Researcher: The target is muconolactone delta-isomerase from Actinomycetes: MREFLVEITTSVPEGTSQDEIEERRAAEAVRARELAAAGHLARLWRPVGEKRSIGVWRAADERELHEKVLDTLPLRPWMTARVTALEPHPNDPGPA

The starting binder is a nanobody, numbered sequentially along its chain: EVQLVESGGGLVQAGGSLRLSCVASGIDVGTSFLAWYRQPPGNERDWVATIGRSFTDYADSVKGRFTVSRDNAKNTLYLQMNSLEPEDTATYYCWDLMRRIWGQGTLVTVSS

Here is the predicted structure of the unmutated complex.
């Protein structure tokens, strides 16, 4: 699988009930754990003081990333995502 | 013990309609976060629709043609499929997101 940097901003539409917001967020946490277990979500951070996320995601290509990974997220209707394809850097301390 | 049992699959002509059922036991369909997935022959499972207590979401490929609903008295989730196309041919699965339980699936074949 290839790796992608994905930056997600979530914008809740005006008039959305608190019950829907809470339900979608709870379901998002469960779905994210499933995607991590399947190898699609490697890391996820929040910039300090900001209400967006930055993560390392994995899929065969960018189409699969959108169609089979990101689009399955319960918060997806409220998300704007910026995707940057990644490749290993020669100085990456992780890979052998 | 939680079980999900799909039924209602079959052979249908393009342009036709079909309603799938997912009968649940061991959970309350009315308060569960449930989804429909489908697996076309030789492919991976694709997300079709999700229903929560307060919302329903659809994949773009089925939006406007498929409708998810439930009958809490029968503890059953439904998928109403209209304007069926050959590309909708798949085994359809009911999925409980929180408990990670799949049904056994029901085959839908759409002929042209």
């Amino acid at each position: 699988m290839r790796e992608f940097l994905v930056e997600i901003t979530t914008s809740v539409p005006e008039g959305t009930s608190q019950d829907e917001i809470e339900e979608r967020r709870a379901a998002e946490a469960v779905r994210a754990r499933e995607l991590a277990a399947a190898g699609h979500l490697a890391r996820l951070w929040r910039p300090v003081g900001e209400k967006r996320s930055i993560g390392v995601w994995r899929a065969a290509d960018e189409r699969e990333l959108h169609e089979k990974v990101l689009d399955t997220l319960p918060l997806r209707p409220w998300m704007t995502a910026r995707v940057t394809a990644l490749e290993p850097h020669p100085n990456d301390p992780g890979p052998a | 013990e939680v079980q999900l049992v799909e039924s209602g699959g079959g052979l249908v002509q393009a342009g036709g309609s079909l309603r799938l059922s997912c009968v649940a036991s061991g959970i309350d369909v009315g308060t569960s976060f449930l989804a429909w997935y489908r697996q076309p022959p030789g492919n991976e499972r694709d997300w079709v629709a999700t229903i929560g207590r307060s919302f329903t979401d659809y994949a773009d490929s089925v939006k406007g043609r498929f409708t998810v609903s439930r009958d809490n008295a029968k503890n059953t989730l439904y998928l109403q499929m209209n304007s069926l196309e050959p590309e909708d041919t798949a085994t359809y699965y009911c999925w409980d997101l929180m408990r990670r339980i799949w049904g056994q699936g029901t085959l839908v074949t759409v002929s042209s």

How does it sit?

Modeller: The structures and effects on binding are computed estimates, untested by experiment. The binder's CDR2 meets the target's charged D19, E20, E23 and R24, while F33 in CDR1 rests on target A27 and P74. CDR3 covers the target helix from A27 to E34. In the framework, D46 pairs with target K68 and W47 lies against target T72.

Researcher: Is L97V, in the binder's CDR3, a gain-of-affinity edit?

Modeller: No, predicted affinity falls. L97 lies against target A27, V30 and R31, and the valine variant has no reliable pose. Valine may be too short to reach that patch.

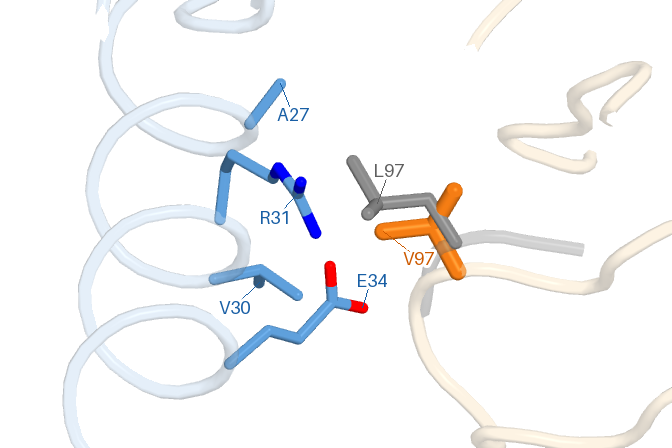
L97V near target A27, V30, R31 and E34, with the old side chain gray, the new one orange and target residues blue. In every panel, a dashed line is a polar contact in that particular model; some don't hold up in repeat predictions, and the text doesn't count them.

Researcher: With S54R in CDR2 plus L97Q, does the binder become less sticky?

Modeller: Yes, far less sticky in the prediction. S54 hydrogen-bonds to target E23, and L97 covers a largely nonpolar patch. No convincing pose emerges, and either arginine's bulk or glutamine's polarity could be responsible.

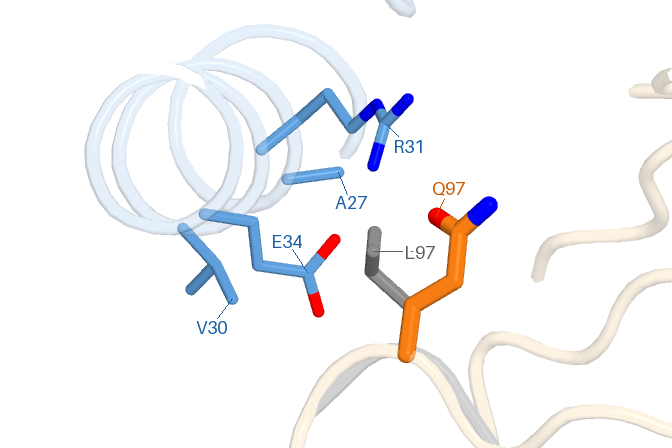
L97Q, overlaid on the earlier pose, with target A27, V30, R31 and E34.

Researcher: Is S54G expected to increase affinity?

Modeller: No, a large decrease is expected. Serine touches target E20 and bonds to E23 through both backbone and side chain. Glycine removes the hydroxyl and may loosen the loop, leaving the binder's placement uncertain.

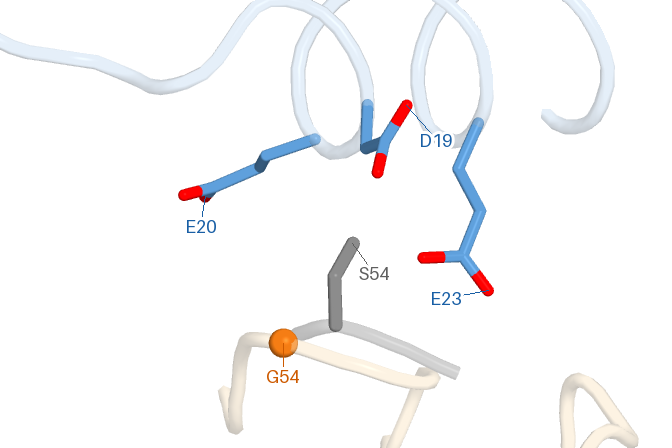
S54G with target D19, E20 and E23.

Researcher: Does S54T bring a gain in affinity?

Modeller: Yes, predicted affinity improves, and this becomes the baseline. Threonine keeps both kinds of hydrogen bond to target E23 and extends the packing from E20 to D19 and E23. Its extra methyl plausibly improves the fit without sacrificing the hydroxyl.

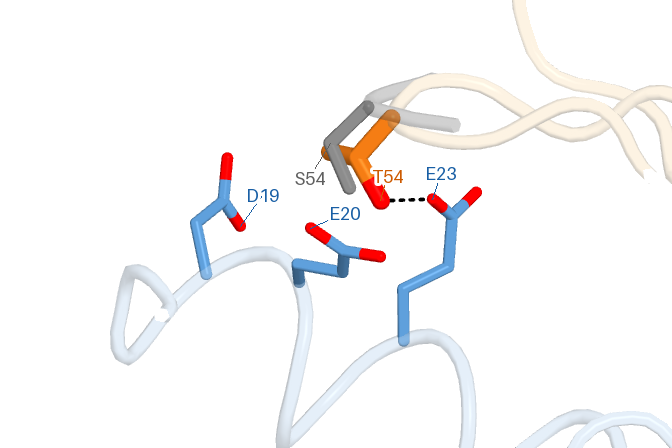
S54T with target D19, E20 and E23.

Researcher: Does F33V, in CDR1, make the binder less sticky?

Modeller: No, it is modelled as much stickier, and V33 is carried forward. In the baseline, F33 touches target E23 and A27; valine keeps only E23, and binder D60 now approaches the like-charged target D71. These contacts don't explain the gain, though a smaller side chain might let the loops settle better.

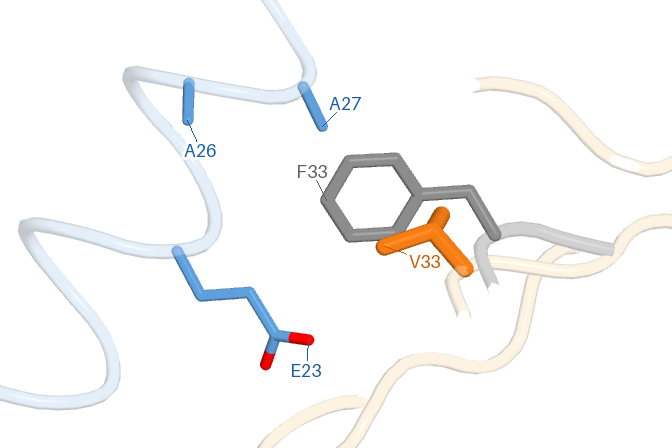
F33V with target E23, A26 and A27.

Researcher: Should we expect higher affinity from L97I?

Modeller: No, a decrease is expected. Leucine sits against target A27 and V30, whereas isoleucine only grazes them, although binder R100 gains contact with target E34. Branching nearer the backbone seems to suit this patch poorly, as with valine.

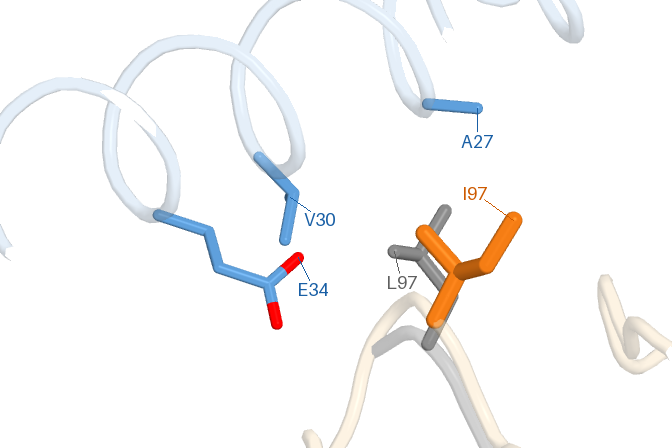
L97I with target A27, V30 and E34.

Researcher: Is D57P, in CDR2, a gain-of-affinity edit?

Modeller: No, computed affinity drops sharply. D57 forms a salt bridge with target R24, and the variant cannot be placed reliably. Proline removes the charge and constrains the backbone, which may distort the loop.

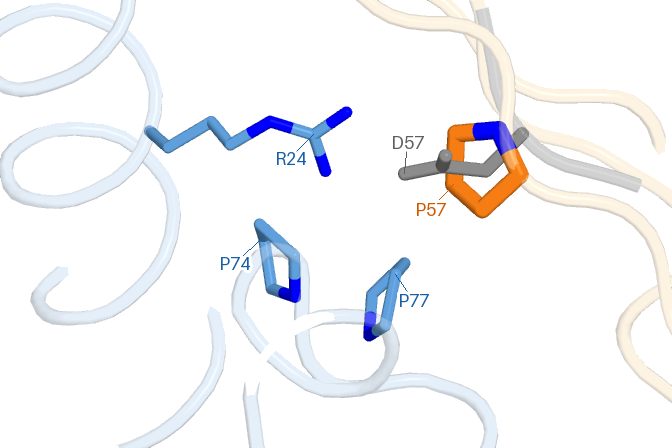
D57P with target R24, P74 and P77.

Researcher: With F55W, also in CDR2, is the binder less sticky?

Modeller: No, it is predicted to be about equally sticky, so the baseline stays. Phenylalanine lies on target E23 and R24; tryptophan lies on E20 and R24 and hydrogen-bonds to E23. Binder R53 gains packing against E23 but loses its salt bridge to target D19, and binder T54 loses contact with D19 and E20. The changes may cancel.

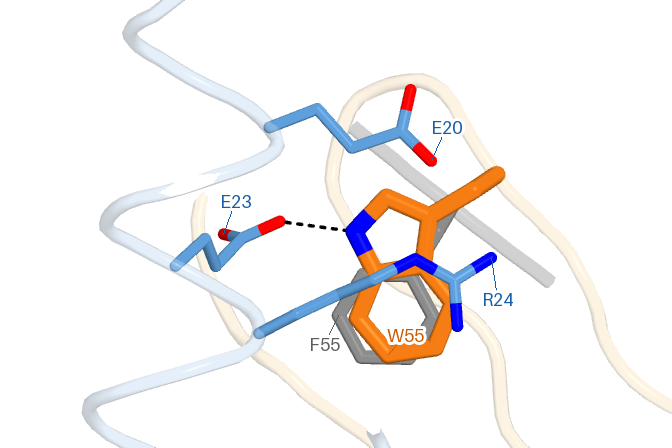
F55W with target E20, E23 and R24.

Researcher: Are F55L and D57N together expected to increase affinity?

Modeller: No, a large decrease is expected. The pair removes both the ring against target E23 and R24 and the charge paired with R24. With no dependable pose, neither edit can be singled out.

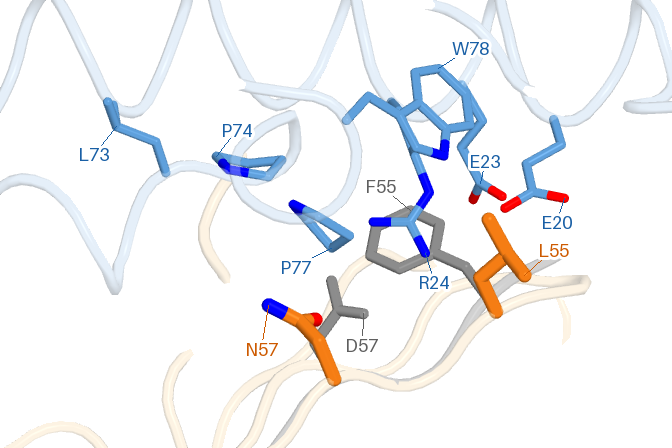
F55L and D57N, overlaid on the earlier pose, with target E20, E23, R24, L73, P74, P77 and W78.

Researcher: Does F55L with L97F improve affinity?

Modeller: No, predicted affinity is much lower, and the docking is uncertain. Position 55 loses its ring beside target R24, while position 97 gains one that may crowd target A27 and V30. Either could matter.

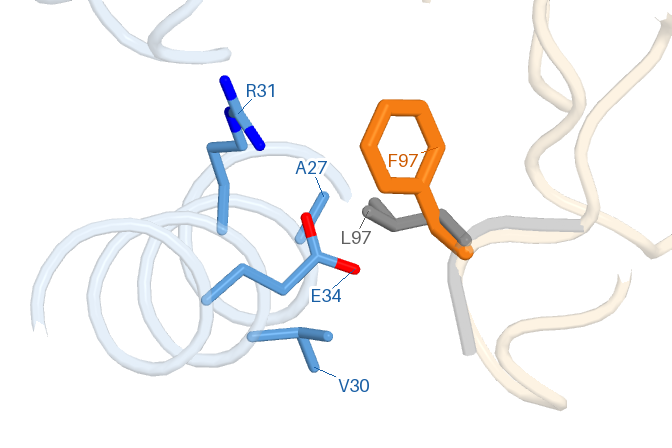
L97F, overlaid on the earlier pose, with target A27, V30, R31 and E34.

Researcher: Does D57Y leave the binder less sticky?

Modeller: No, modelled stickiness is about the same, and the edit is not kept. Tyrosine gives up the salt bridge to target R24 but bonds to the target's T72 backbone and nestles against T72, L73, P74 and P77. Binder E44 also gains a salt bridge to target K68. Other contacts can apparently replace the charge at 57.

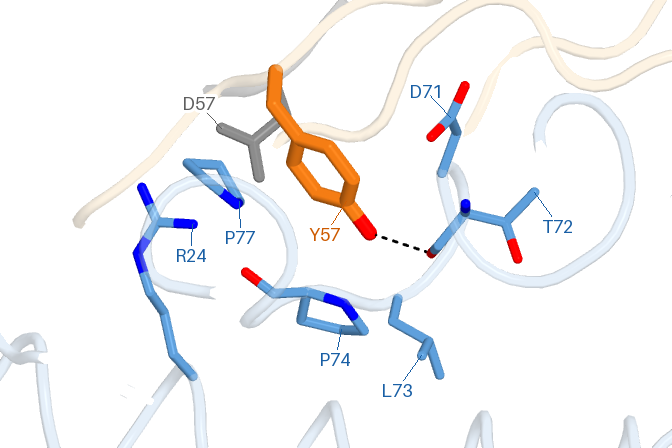
D57Y with target R24, D71, T72, L73, P74 and P77.

Researcher: Is T54N with D57W expected to raise affinity?

Modeller: No, a steep fall is expected. N54 retains threonine's contacts with target D19, E20 and E23. W57 trades the bridge to target R24 for a bond to the D71 backbone and contact with P77, while binder R53 loses its bridge to D19. Those losses may contribute, but the edits aren't separated.

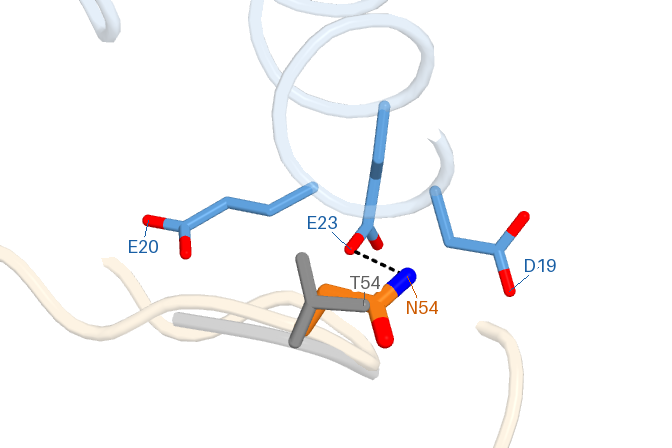
T54N with target D19, E20 and E23.

Researcher: Do V33A and T54R bring a gain in affinity?

Modeller: No, they greatly reduce predicted affinity, and no clear pose results. Alanine shortens a side chain touching target E23, and arginine removes the hydroxyl bonded to it. Both variants containing R54 fare badly despite the acidic surroundings, though neither isolates it.

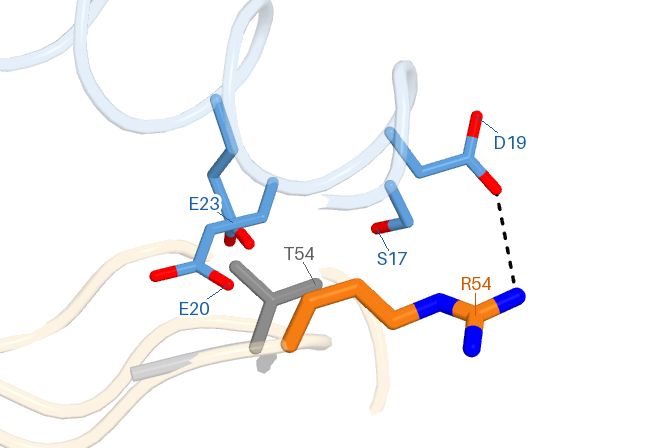
T54R with target S17, D19, E20 and E23.

Researcher: With F55W and D57N, does the binder become less sticky?

Modeller: No, it is predicted to be stickier, and both edits join the baseline. W55 again lies on target E20 and R24 and bonds to E23, with the same shifts at binder R53 and T54. N57 replaces the salt bridge with hydrogen bonds to target R24 and the P74 backbone, and touches P77. An amide can both donate and accept, which may suit this spot. Since F55W alone changes little, N57 appears to help alongside tryptophan.

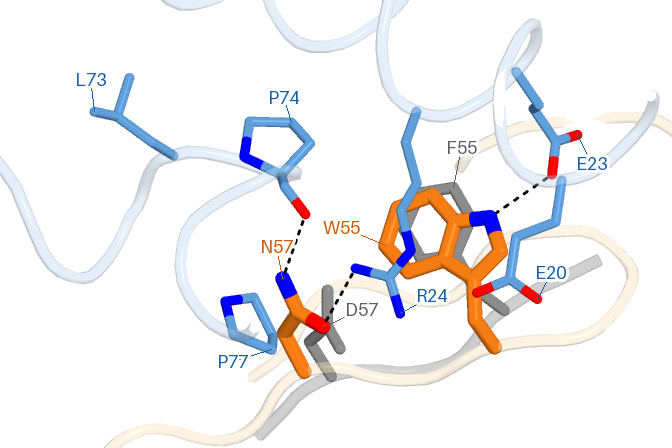
F55W and D57N with target E20, E23, R24, L73, P74 and P77.

Researcher: Should G52L in CDR2, with L97F, increase affinity?

Modeller: No, a large decrease is expected. G52 just brushes target E23, and L97 fits against target A27 and V30. Added bulk at either could disrupt the fit, but there is no trustworthy pose to show it.

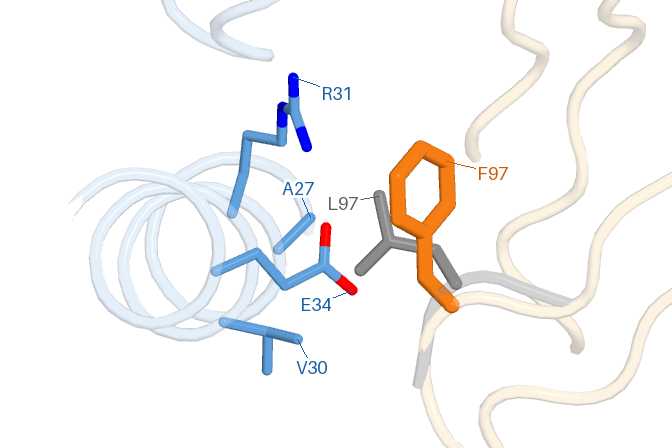
L97F, overlaid on the earlier pose, with target A27, V30, R31 and E34.

Researcher: Is W55D a gain-of-affinity edit?

Modeller: No, computed affinity falls greatly, with no settled pose. Aspartate removes the broad ring against target E20 and R24, and its charge is probably repelled by E20 and E23.

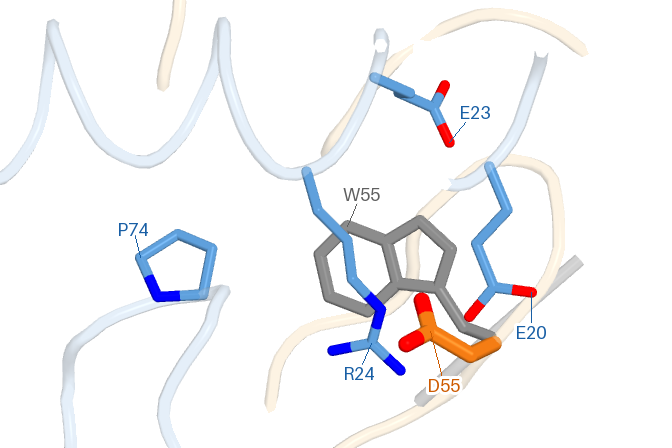
W55D, overlaid on the earlier pose, with target E20, E23, R24 and P74.

Researcher: Which design comes out best?

Modeller: The one carrying F33V, S54T, F55W and D57N, which has a confidently modelled interface and is predicted to bind far better than the start: EVQLVESGGGLVQAGGSLRLSCVASGIDVGTSVLAWYRQPPGNERDWVATIGRTWTNYADSVKGRFTVSRDNAKNTLYLQMNSLEPEDTATYYCWDLMRRIWGQGTLVTVSS

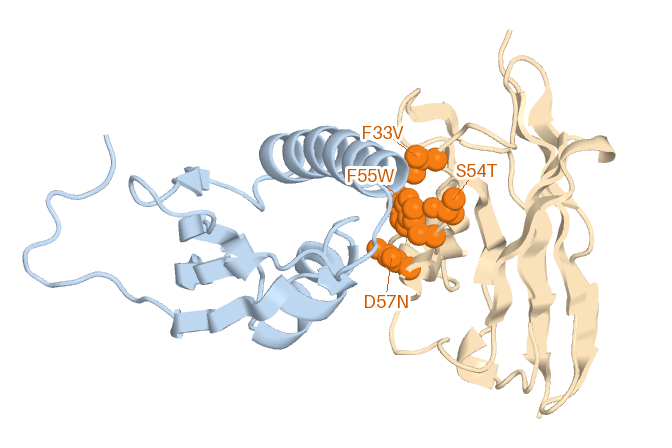
The final complex, with the target pale blue, the binder pale orange and side chains that differ from the start as orange spheres.

Researcher: What does this target want from a binder?

Modeller: Along the target helix, the predictions favor valine over phenylalanine at binder position 33, threonine at 54, and leucine at 97 against target A27 and V30. They favor an aromatic ring at 55, best as tryptophan paired with an asparagine at 57 that links target R24 and P74. Binder D46, W47, R53, M98 and R100 supply further contacts, though no variant probes them.

The predictions argue against glycine at 54, aspartate at 55, proline at 57, and valine or isoleucine at 97. Arginine at 54, leucine at 55 and phenylalanine at 97 also look unfavorable, but that evidence comes only from paired edits.